Our target was a phosphoribosyltransferase from Rhodobacterales. The site was a patch of its surface where a short helical stretch lay among several loops, and the binder was a miniprotein of 65 residues in three helices.

Here is the target: MDNTDTRFADRVDAGQQLAARLADMNLDRPIIFALPRGGVPVAAEIAERLKAPLDLILVRKIGAPNNPELALGAIAEGGDQEVIINEDVWMMTRTEPVYFNEAKAAQEEELVRRQERYLGDRARLDPKDRTVVVVDDGVATGATMKAALTALNKRGARRVIVALPVGPEDTLHGLSDMADDIVCLRRMVQFHGVGEFYRDFHQLSDDETVALLNRQDASS

And here is the starting binder: HLTIEEQNEARAREILQEGKETLARYKGKPEHIIRVEMAAVLEKTGNPEVKKQLMKDLEEALAAQ

Predicted complex (target, then binder):
Amino acid sequence: MDNTDTRFADRVDAGQQLAARLADMNLDRPIIFALPRGGVPVAAEIAERLKAPLDLILVRKIGAPNNPELALGAIAEGGDQEVIINEDVWMMTRTEPVYFNEAKAAQEEELVRRQERYLGDRARLDPKDRTVVVVDDGVATGATMKAALTALNKRGARRVIVALPVGPEDTLHGLSDMADDIVCLRRMVQFHGVGEFYRDFHQLSDDETVALLNRQDASS
Amino acid sequence: HLTIEEQNEARAREILQEGKETLARYKGKPEHIIRVEMAAVLEKTGNPEVKKQLMKDLEEALAAQ
């Protein structure tokens, strides 16, 4: 019965389709920012197709006390002032400020470790006055994407584009105030997770992530 | 077959039903556990009206305990 499997084969396939869609927009000197890890192979295909430079935007979720997958908020590299609070979750859980501050500090330390691991001495791209394309392999709740968008807007990006293979319509709508364009190949009403839209959705390793970044540096 | 509006309404009903089932399942548990479980349901939607109703249902259930 399933001879019309419509799932993406993998993140490379999704990225190639997304890249074709973005190419039609004739973007002015875009910079591609990937949310690691899953966004990197998607973004690499976009960067290659558009002949655009690729960088990461490092973000971390701040998880709830009894459910680390539940985001109380998120932080992006470069600042304590760039904390995004998921206000509905915060209000509903009534999490203690002491817990939040400790969890935030732990994630800030993890951000520093990830910056060293993925980026080291790599020259970072400046979004100021540029068109930026922010890429992930999909979106579920949008917490990390919101943190990335907030950071890039504050850093002076002229035009901010979200590029995603898949996401729920209501989450995408919630991002619309923070981006100039949202490009999403599959906007879903029924959504149970990003992975259901991929035939191969293996967990990316840090080594795979770094290898992709190094490959793009050679071609930029 | 359903329009987009009808699909959205059906999804809203599913999530609100999940909220009520969650409240029933965790009845009598400590308040902070109930809140976290309901927040996990809330995260399944971006619909502000559904979020408001989930919050209302939670507060009513906690007040009854």
């Amino acid at each position: 019965m399933d001879n019309t499997d419509t799932r993406f084969a993998d993140r490379v396939d999704a990225g190639q389709q997304l890249a074709a869609r973005l190419a039609d927009m004739n973007l002015d000197r875009p910079i591609i920012f990937a949310l690691p890890r899953g966004g990197v192979p998607v973004a690499a295909e976009i960067a290659e197709r558009l002949k655009a430079p690729l960088d990461l935007i490092l973000v971390r979720k701040i998880g709830a006390p009894n459910n680390p997958e539940l985001a109380l908020g998120a932080i992006a590299e470069g600042g304590d002032q760039e904390v995004i609070i998921n206000e509905d979750v915060w209000m509903m859980t009534r999490t203690e400020p002491v817990y939040f501050n400790e969890a935030k500090a732990a994630q800030e330390e993890e951000l520093v470790r990830r910056q060293e691991r993925y980026l080291g001495d790599r020259a970072r791209l400046d979004p100021k006055d540029r068109t930026v394309v922010v890429v992930d392999d999909g979106v579920a709740t949008g917490a990390t994407m919101k943190a990335a968008l907030t950071a890039l807007n504050k850093r002076g990006a002229r035009r901010v584009i979200v590029a995603l293979p898949v996401g729920p319509e209501d989450t995408l709508h919630g991002l619309s105030d923070m981006a100039d364009d949202i490009v999403c190949l599959r906007r879903m009403v029924q959504f149970h997770g990003v992975g259901e839209f991929y035939r191969d959705f293996h967990q990316l390793s840090d080594d795979e992530t770094v290898a992709l970044l190094n490959r793009q540096d050679a071609s930029s | 077959h359903l329009t987009i509006e009808e699909q959205n309404e059906a999804r809203a009903r599913e999530i609100l039903q999940e909220g009520k089932e969650t409240l029933a399942r965790y009845k009598g548990k400590p308040e902070h556990i109930i809140r976290v479980e309901m927040a996990a349901v809330l995260e399944k939607t971006g619909n502000p009206e559904v979020k408001k109703q989930l919050m209302k249902d939670l507060e009513e259930a906690l007040a009854a305990q």

At the outset, the binder's second and third helices gathered around the target's Met92, with a salt bridge to the nearby Asp88, while its first helix reached the target loop carrying Val189. Every structure and binding effect you will meet here came from computation, and none from an experiment. Each variant was made from the best design so far, the incumbent, and compared with it.

## Variant 1: Arg11→Trp and Glu43→Val

A note first on Arg11→Trp with Glu43→Val: predicted binding went up. On the first helix, arginine had only grazed the target loop from Val189 to His192. Tryptophan lay against that whole stretch and hydrogen-bonded to the backbone of Val189.

On the second helix, valine gave up glutamate's contact with the target's Val89 and its hydrogen bond to Asn86, but stayed against Leu70 and Thr141. The broad indole ring is a tempting explanation, though neither change was tested alone. Both were carried forward.

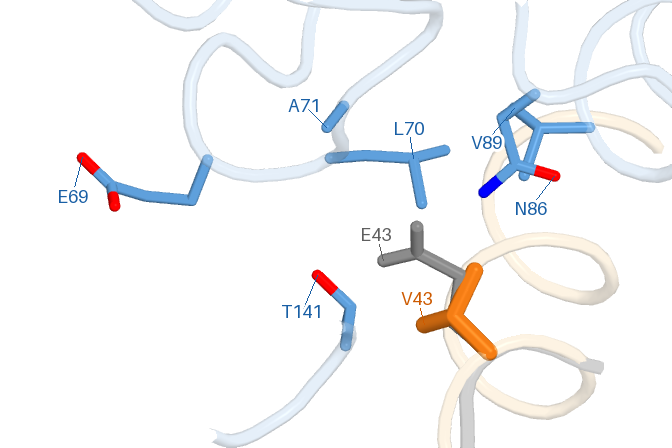
Glu43→Val near the target's Leu70, Asn86, Val89 and Thr141, with the old side chain gray, the new one orange and target residues blue. Each close-up shows one of several predicted models, with close polar atoms joined by dashes; the discussion ignores those that don't recur across predictions.

## Variant 2: Val36→Leu

With Val36→Leu, modelled binding worsened. Valine, on the second helix, had rested against the target's Asn67. The longer leucine met Thr93 instead, and the binder's Trp11 lost touch with the target's Phe191, so the extra bulk may have nudged the binder out of place.

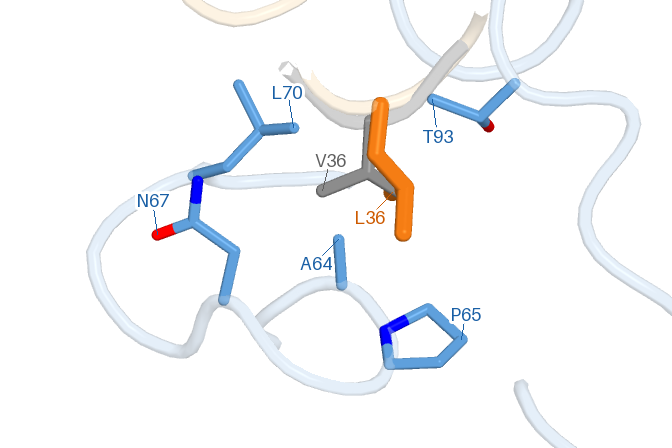
Val36→Leu beside the target's Asn67 and Thr93.

## Variant 3: Gln7→Tyr and Arg35→Trp

Given Gln7→Tyr and Arg35→Trp, expected binding dropped sharply, and the binder could not be placed reliably. Glutamine, on the first helix, had touched the target's Val189. Arginine, on the second, had run along the target's Met92, Thr93 and Arg94, hydrogen-bonding to the Met92 backbone. That bond may have been worth the repulsion from Arg94, although either new ring could have been at fault.

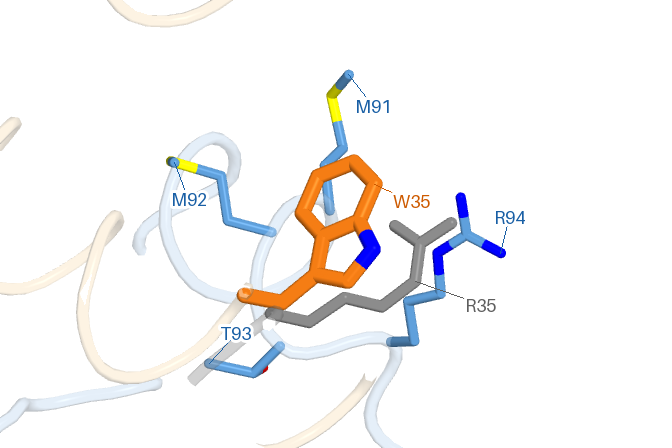
Arg35→Trp with the target's Met91, Met92, Thr93 and Arg94.

## Variant 4: Met38→Tyr

On to Met38→Tyr: computed binding went far down. Both the old and new side chains on the second helix touched the target's Met92, so the contacts did not explain the loss. Perhaps a rigid ring fitted poorly where a flexible chain had been able to adapt.

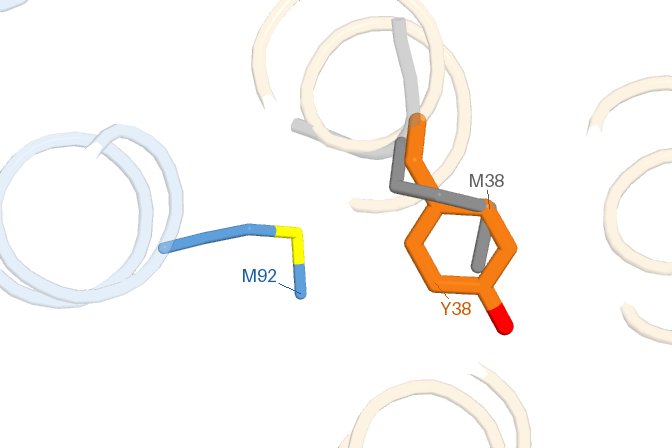
Met38→Tyr next to the target's Met92.

## Variant 5: Ala39→Leu and Val43→Lys

Next came Ala39→Leu and Val43→Lys, and predicted binding worsened greatly, leaving no trustworthy model of the complex. Both original residues faced the target's Leu70 from the second helix, with alanine also meeting Met92 and valine Thr141. Leucine may have crowded a tight space, or lysine may have brought a charge into a sheltered one.

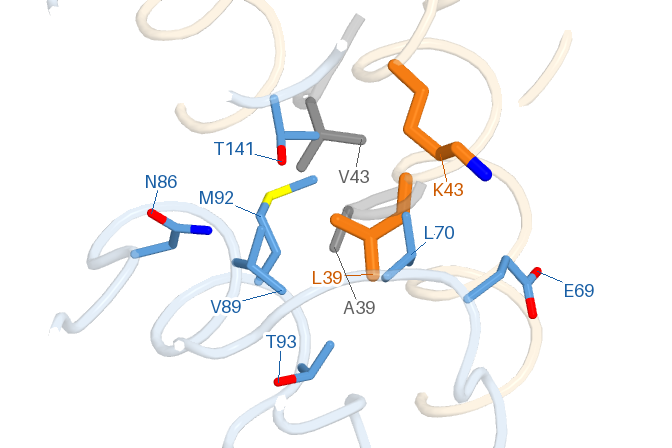
Ala39→Leu and Val43→Lys among the target's Leu70, Met92 and Thr141.

## Variant 6: Ala39→Pro and Leu42→Lys

Modelled binding, given Ala39→Pro and Leu42→Lys, dropped steeply, and the binder's position became uncertain. Alanine had touched the target's Leu70 and Met92, and leucine its Asp88 and Met92. Proline lacks the backbone hydrogen that a helix relies on and could have distorted the second helix, while lysine would probably make a poorer partner for methionine.

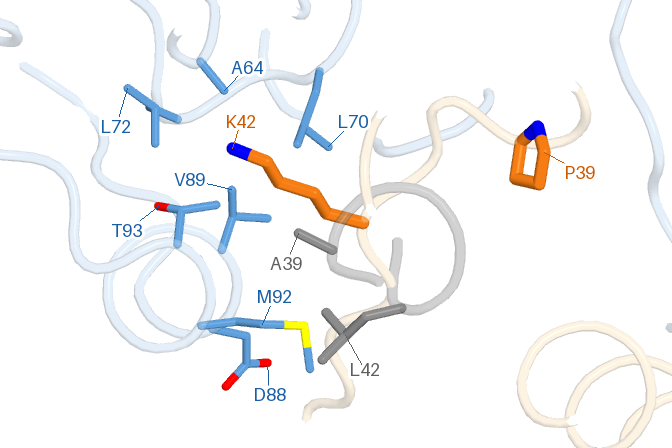
Ala39→Pro and Leu42→Lys, overlaid on the earlier design's pose, near the target's Leu70, Asp88 and Met92.

## Variant 7: Met38→Gly and Lys51→Thr

Consider Met38→Gly with Lys51→Thr: expected binding went down a long way, and no dependable arrangement emerged. Glycine removed a second-helix side chain that had leaned on the target's Met92. Threonine, on the third helix, removed the charge that had paired with the target's Asp88. Either loss might have been enough.

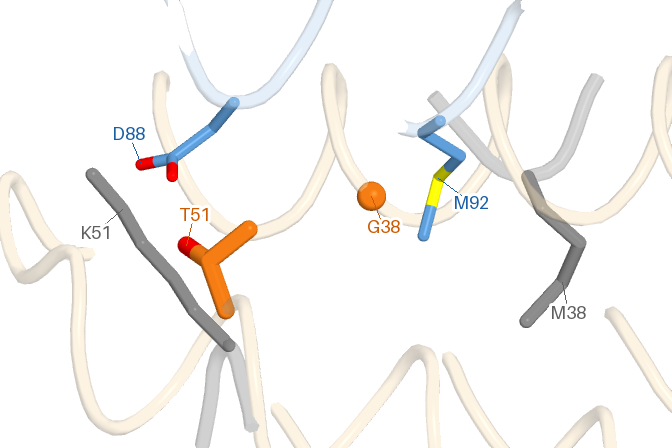
Met38→Gly and Lys51→Thr, overlaid on the earlier design's pose, with the target's Asp88 and Met92.

## Variant 8: Leu42→Lys and Leu54→Arg

Here the changes were Leu42→Lys and Leu54→Arg, and computed binding worsened severely, with no convincing placement of the binder. Its Leu42 had lain against the target's Asp88 and Met92, whereas Leu54, on the third helix, had only brushed that methionine. Replacing both leucines with charged residues could have harmed the interface, the binder's own core, or both.

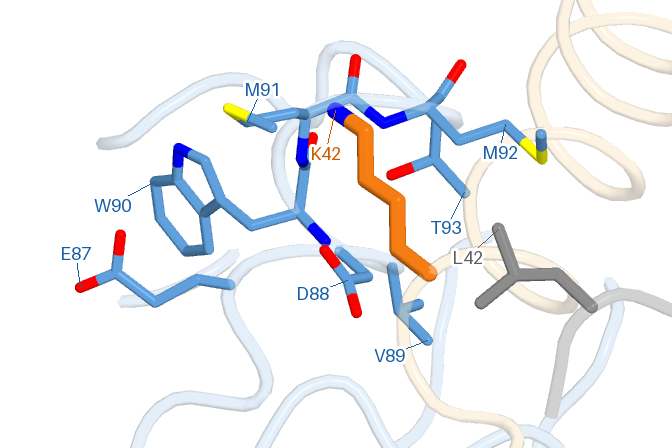
Leu42→Lys, overlaid on the earlier design's pose, beside the target's Glu87 through Thr93.

## Variant 9: Asn8→Lys and Asp57→Trp

Given Asn8→Lys and Asp57→Trp, predicted binding rose. On the first helix, asparagine had scarcely reached the target's Val189, but lysine settled against it, plausibly using the hydrocarbon part of its chain. Position 57, on the third helix, had no lasting contact with the target before or after. Elsewhere, the binder's Ile33 picked up the target's Asn66. The credit could not be divided, and both changes entered the incumbent.

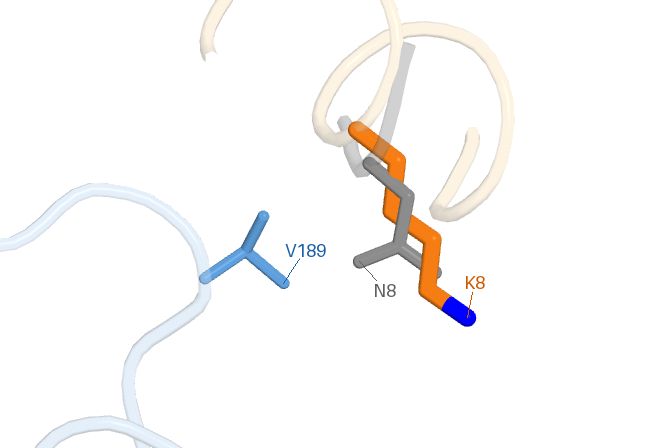
Asn8→Lys beside the target's Val189.

## Variant 10: Glu14→Phe and Glu31→Lys

A word on Glu14→Phe with Glu31→Lys: modelled binding went down. Phenylalanine, on the first helix, touched the target's His192 but could not keep glutamate's hydrogen bond to it. On the second helix, position 31 lost a faint contact with the target's Arg94. The binder's Trp11 also came away from the target's Val189, and its Met55 from the target's Met92, suggesting a disturbance across the interface.

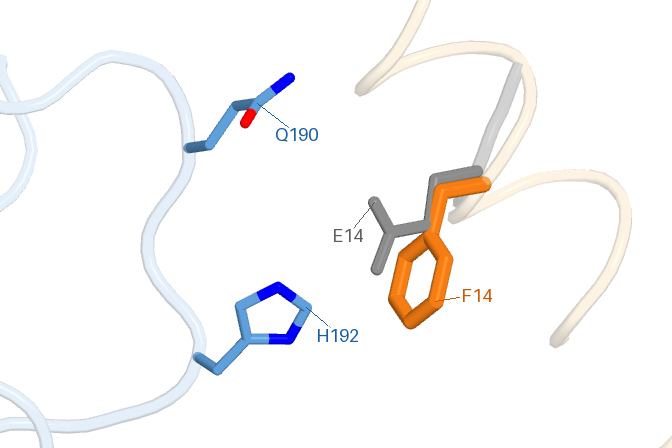
Glu14→Phe with the target's Gln190 and His192.

## Variant 11: Val36→Ala and Leu54→Lys

Then it was the turn of Val36→Ala and Leu54→Lys, and expected binding worsened greatly, with the complex left ill-defined. In this incumbent, valine touched the target's Asn67 and Thr93, which alanine may have been too short to reach. Position 54, at the fringe of the target's Met92, again received a charge, though again with a second change that obscured its role.

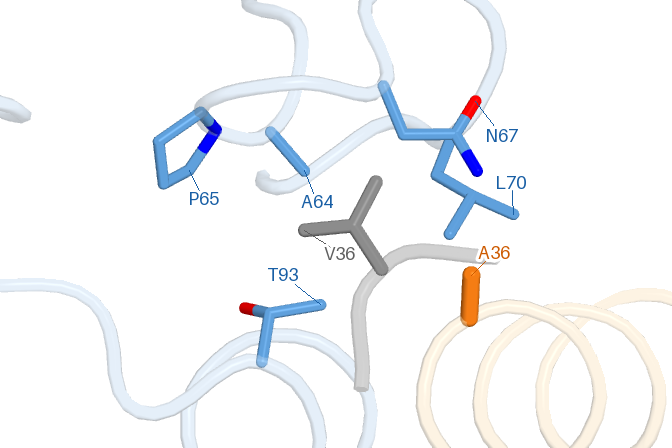
Val36→Ala near the target's Asn67 and Thr93.

## Variant 12: Lys51→Asn and Met55→Val

Computed binding, given Lys51→Asn and Met55→Val, dropped heavily. Both positions lay on the third helix. Asparagine only skimmed the target's Asp88, where lysine had formed a salt bridge, while valine still reached the target's Met92. The missing bridge was the visible suspect, but a smaller side chain at 55, less suited to a helix, may also have hurt.

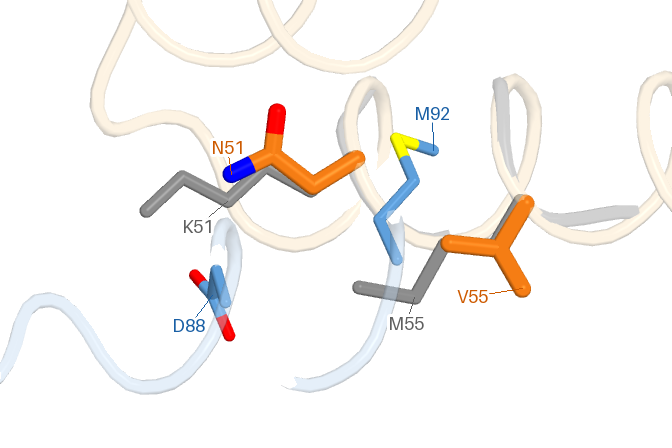
Lys51→Asn and Met55→Val with the target's Asp88 and Met92.

## Variant 13: Glu14→Arg and Leu58→Phe

Take Glu14→Arg with Leu58→Phe: predicted binding went far down. Yet arginine still hydrogen-bonded to the target's His192 and also lay against it, and phenylalanine, on the third helix, met the target's Met92 as leucine had. The contacts offered no explanation, a reminder that keeping the same partners does not guarantee an equally good fit.

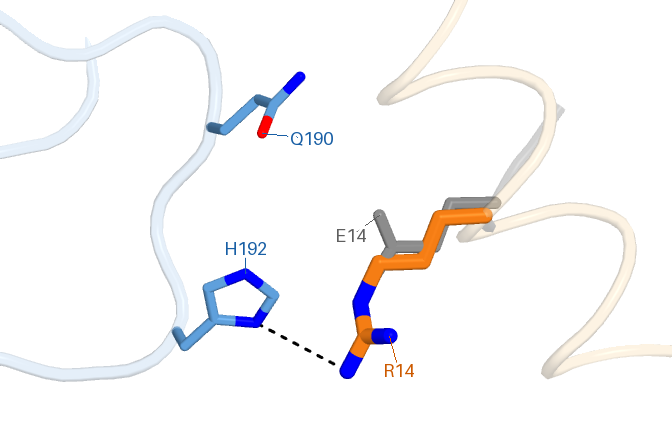
Glu14→Arg with the target's Gln190 and His192.

## Variant 14: Ile33→Tyr and Ala40→Lys

For Ile33→Tyr and Ala40→Lys, modelled binding roughly held. Along the second helix, tyrosine lost isoleucine's contact with the target's Asn66. Lysine engaged the target's Asn67 and Leu70, which alanine had hardly reached, and hydrogen-bonded to Asn67. The binder's Ala39 gained the target's Leu70, while its Val36 lost the target's Thr93. Gains and losses apparently cancelled, and the incumbent stayed.

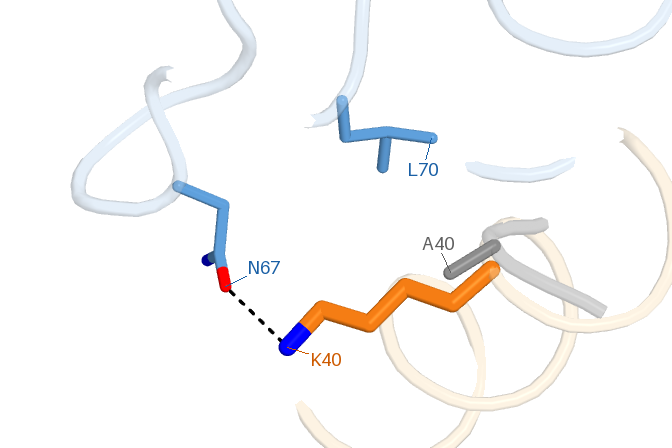
Ala40→Lys beside the target's Asn67 and Leu70.

## Variant 15: Ala10→Val

Given Ala10→Val, expected binding stayed about level. Both side chains made only glancing contact from the first helix to the target's Gln190. The binder's Glu14 lost its hydrogen bond to the target's His192 at no clear cost, which cautions against making too much of that bond. The change was not kept.

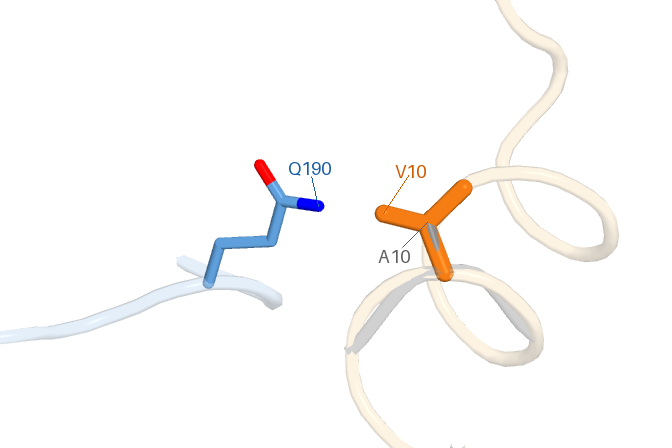
Ala10→Val near the target's Gln190.

## Variant 16: Met55→Phe

Now for Met55→Phe: computed binding went up substantially. In the incumbent, this third-helix methionine touched only the target's Met92, whereas phenylalanine spanned Asp88, Met91 and Met92. This change came alone, so it earned the credit, probably because a flat ring covered that face of the target helix more fully. It was kept.

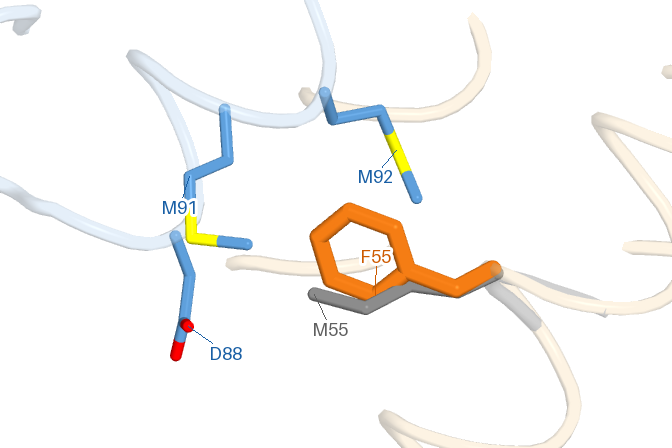
Met55→Phe with the target's Asp88, Met91 and Met92.

## The resulting design

The best design overall was variant 16, carrying Asn8→Lys, Arg11→Trp, Glu43→Val, Met55→Phe and Asp57→Trp. It was predicted to bind far better than the start, and its interface was modelled with confidence.

Here is its sequence: HLTIEEQKEAWAREILQEGKETLARYKGKPEHIIRVEMAAVLVKTGNPEVKKQLFKWLEEALAAQ

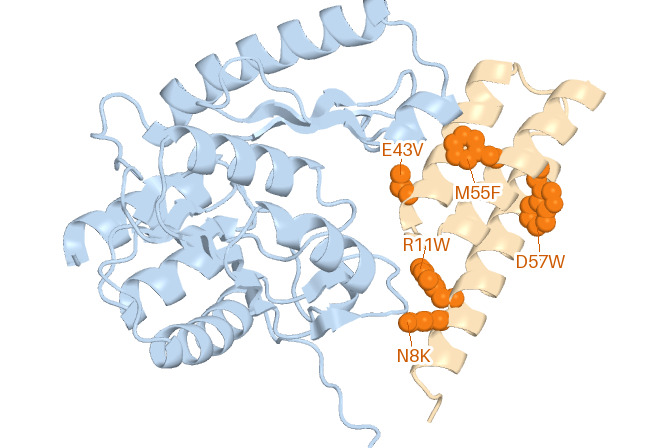
The whole final complex, with the target pale blue, the binder pale orange and the side chains that differ from the start as orange spheres.

So what did this target want? Above all, the predictions favored a close, largely nonpolar surround for its Met92. The binder supplied a small Ala39, aliphatic Leu42 and Leu58, and an aromatic Phe55, the only gain traced to a single change. Alongside them, the binder's Arg35 bonded to the target backbone and its Lys51 paired with the target's Asp88.

At the target loop from Val189 to His192, the favored binder offered a large aromatic at 11, a long side chain at 8 and its original Gln7 and Glu14. Compact valines at binder positions 36 and 43 faced the target's Asn67 and Leu70 respectively. Most of these preferences came from paired changes and remain tentative.

As for what to avoid in the binder, the predictions argued directly against leucine at 36 and tyrosine at 38. Less directly, they discouraged bulk or proline at 39, positive charge at 42, 43 or 54, aromatic rings at 7, 14, 35 or 58, and giving up the salt bridge at 51.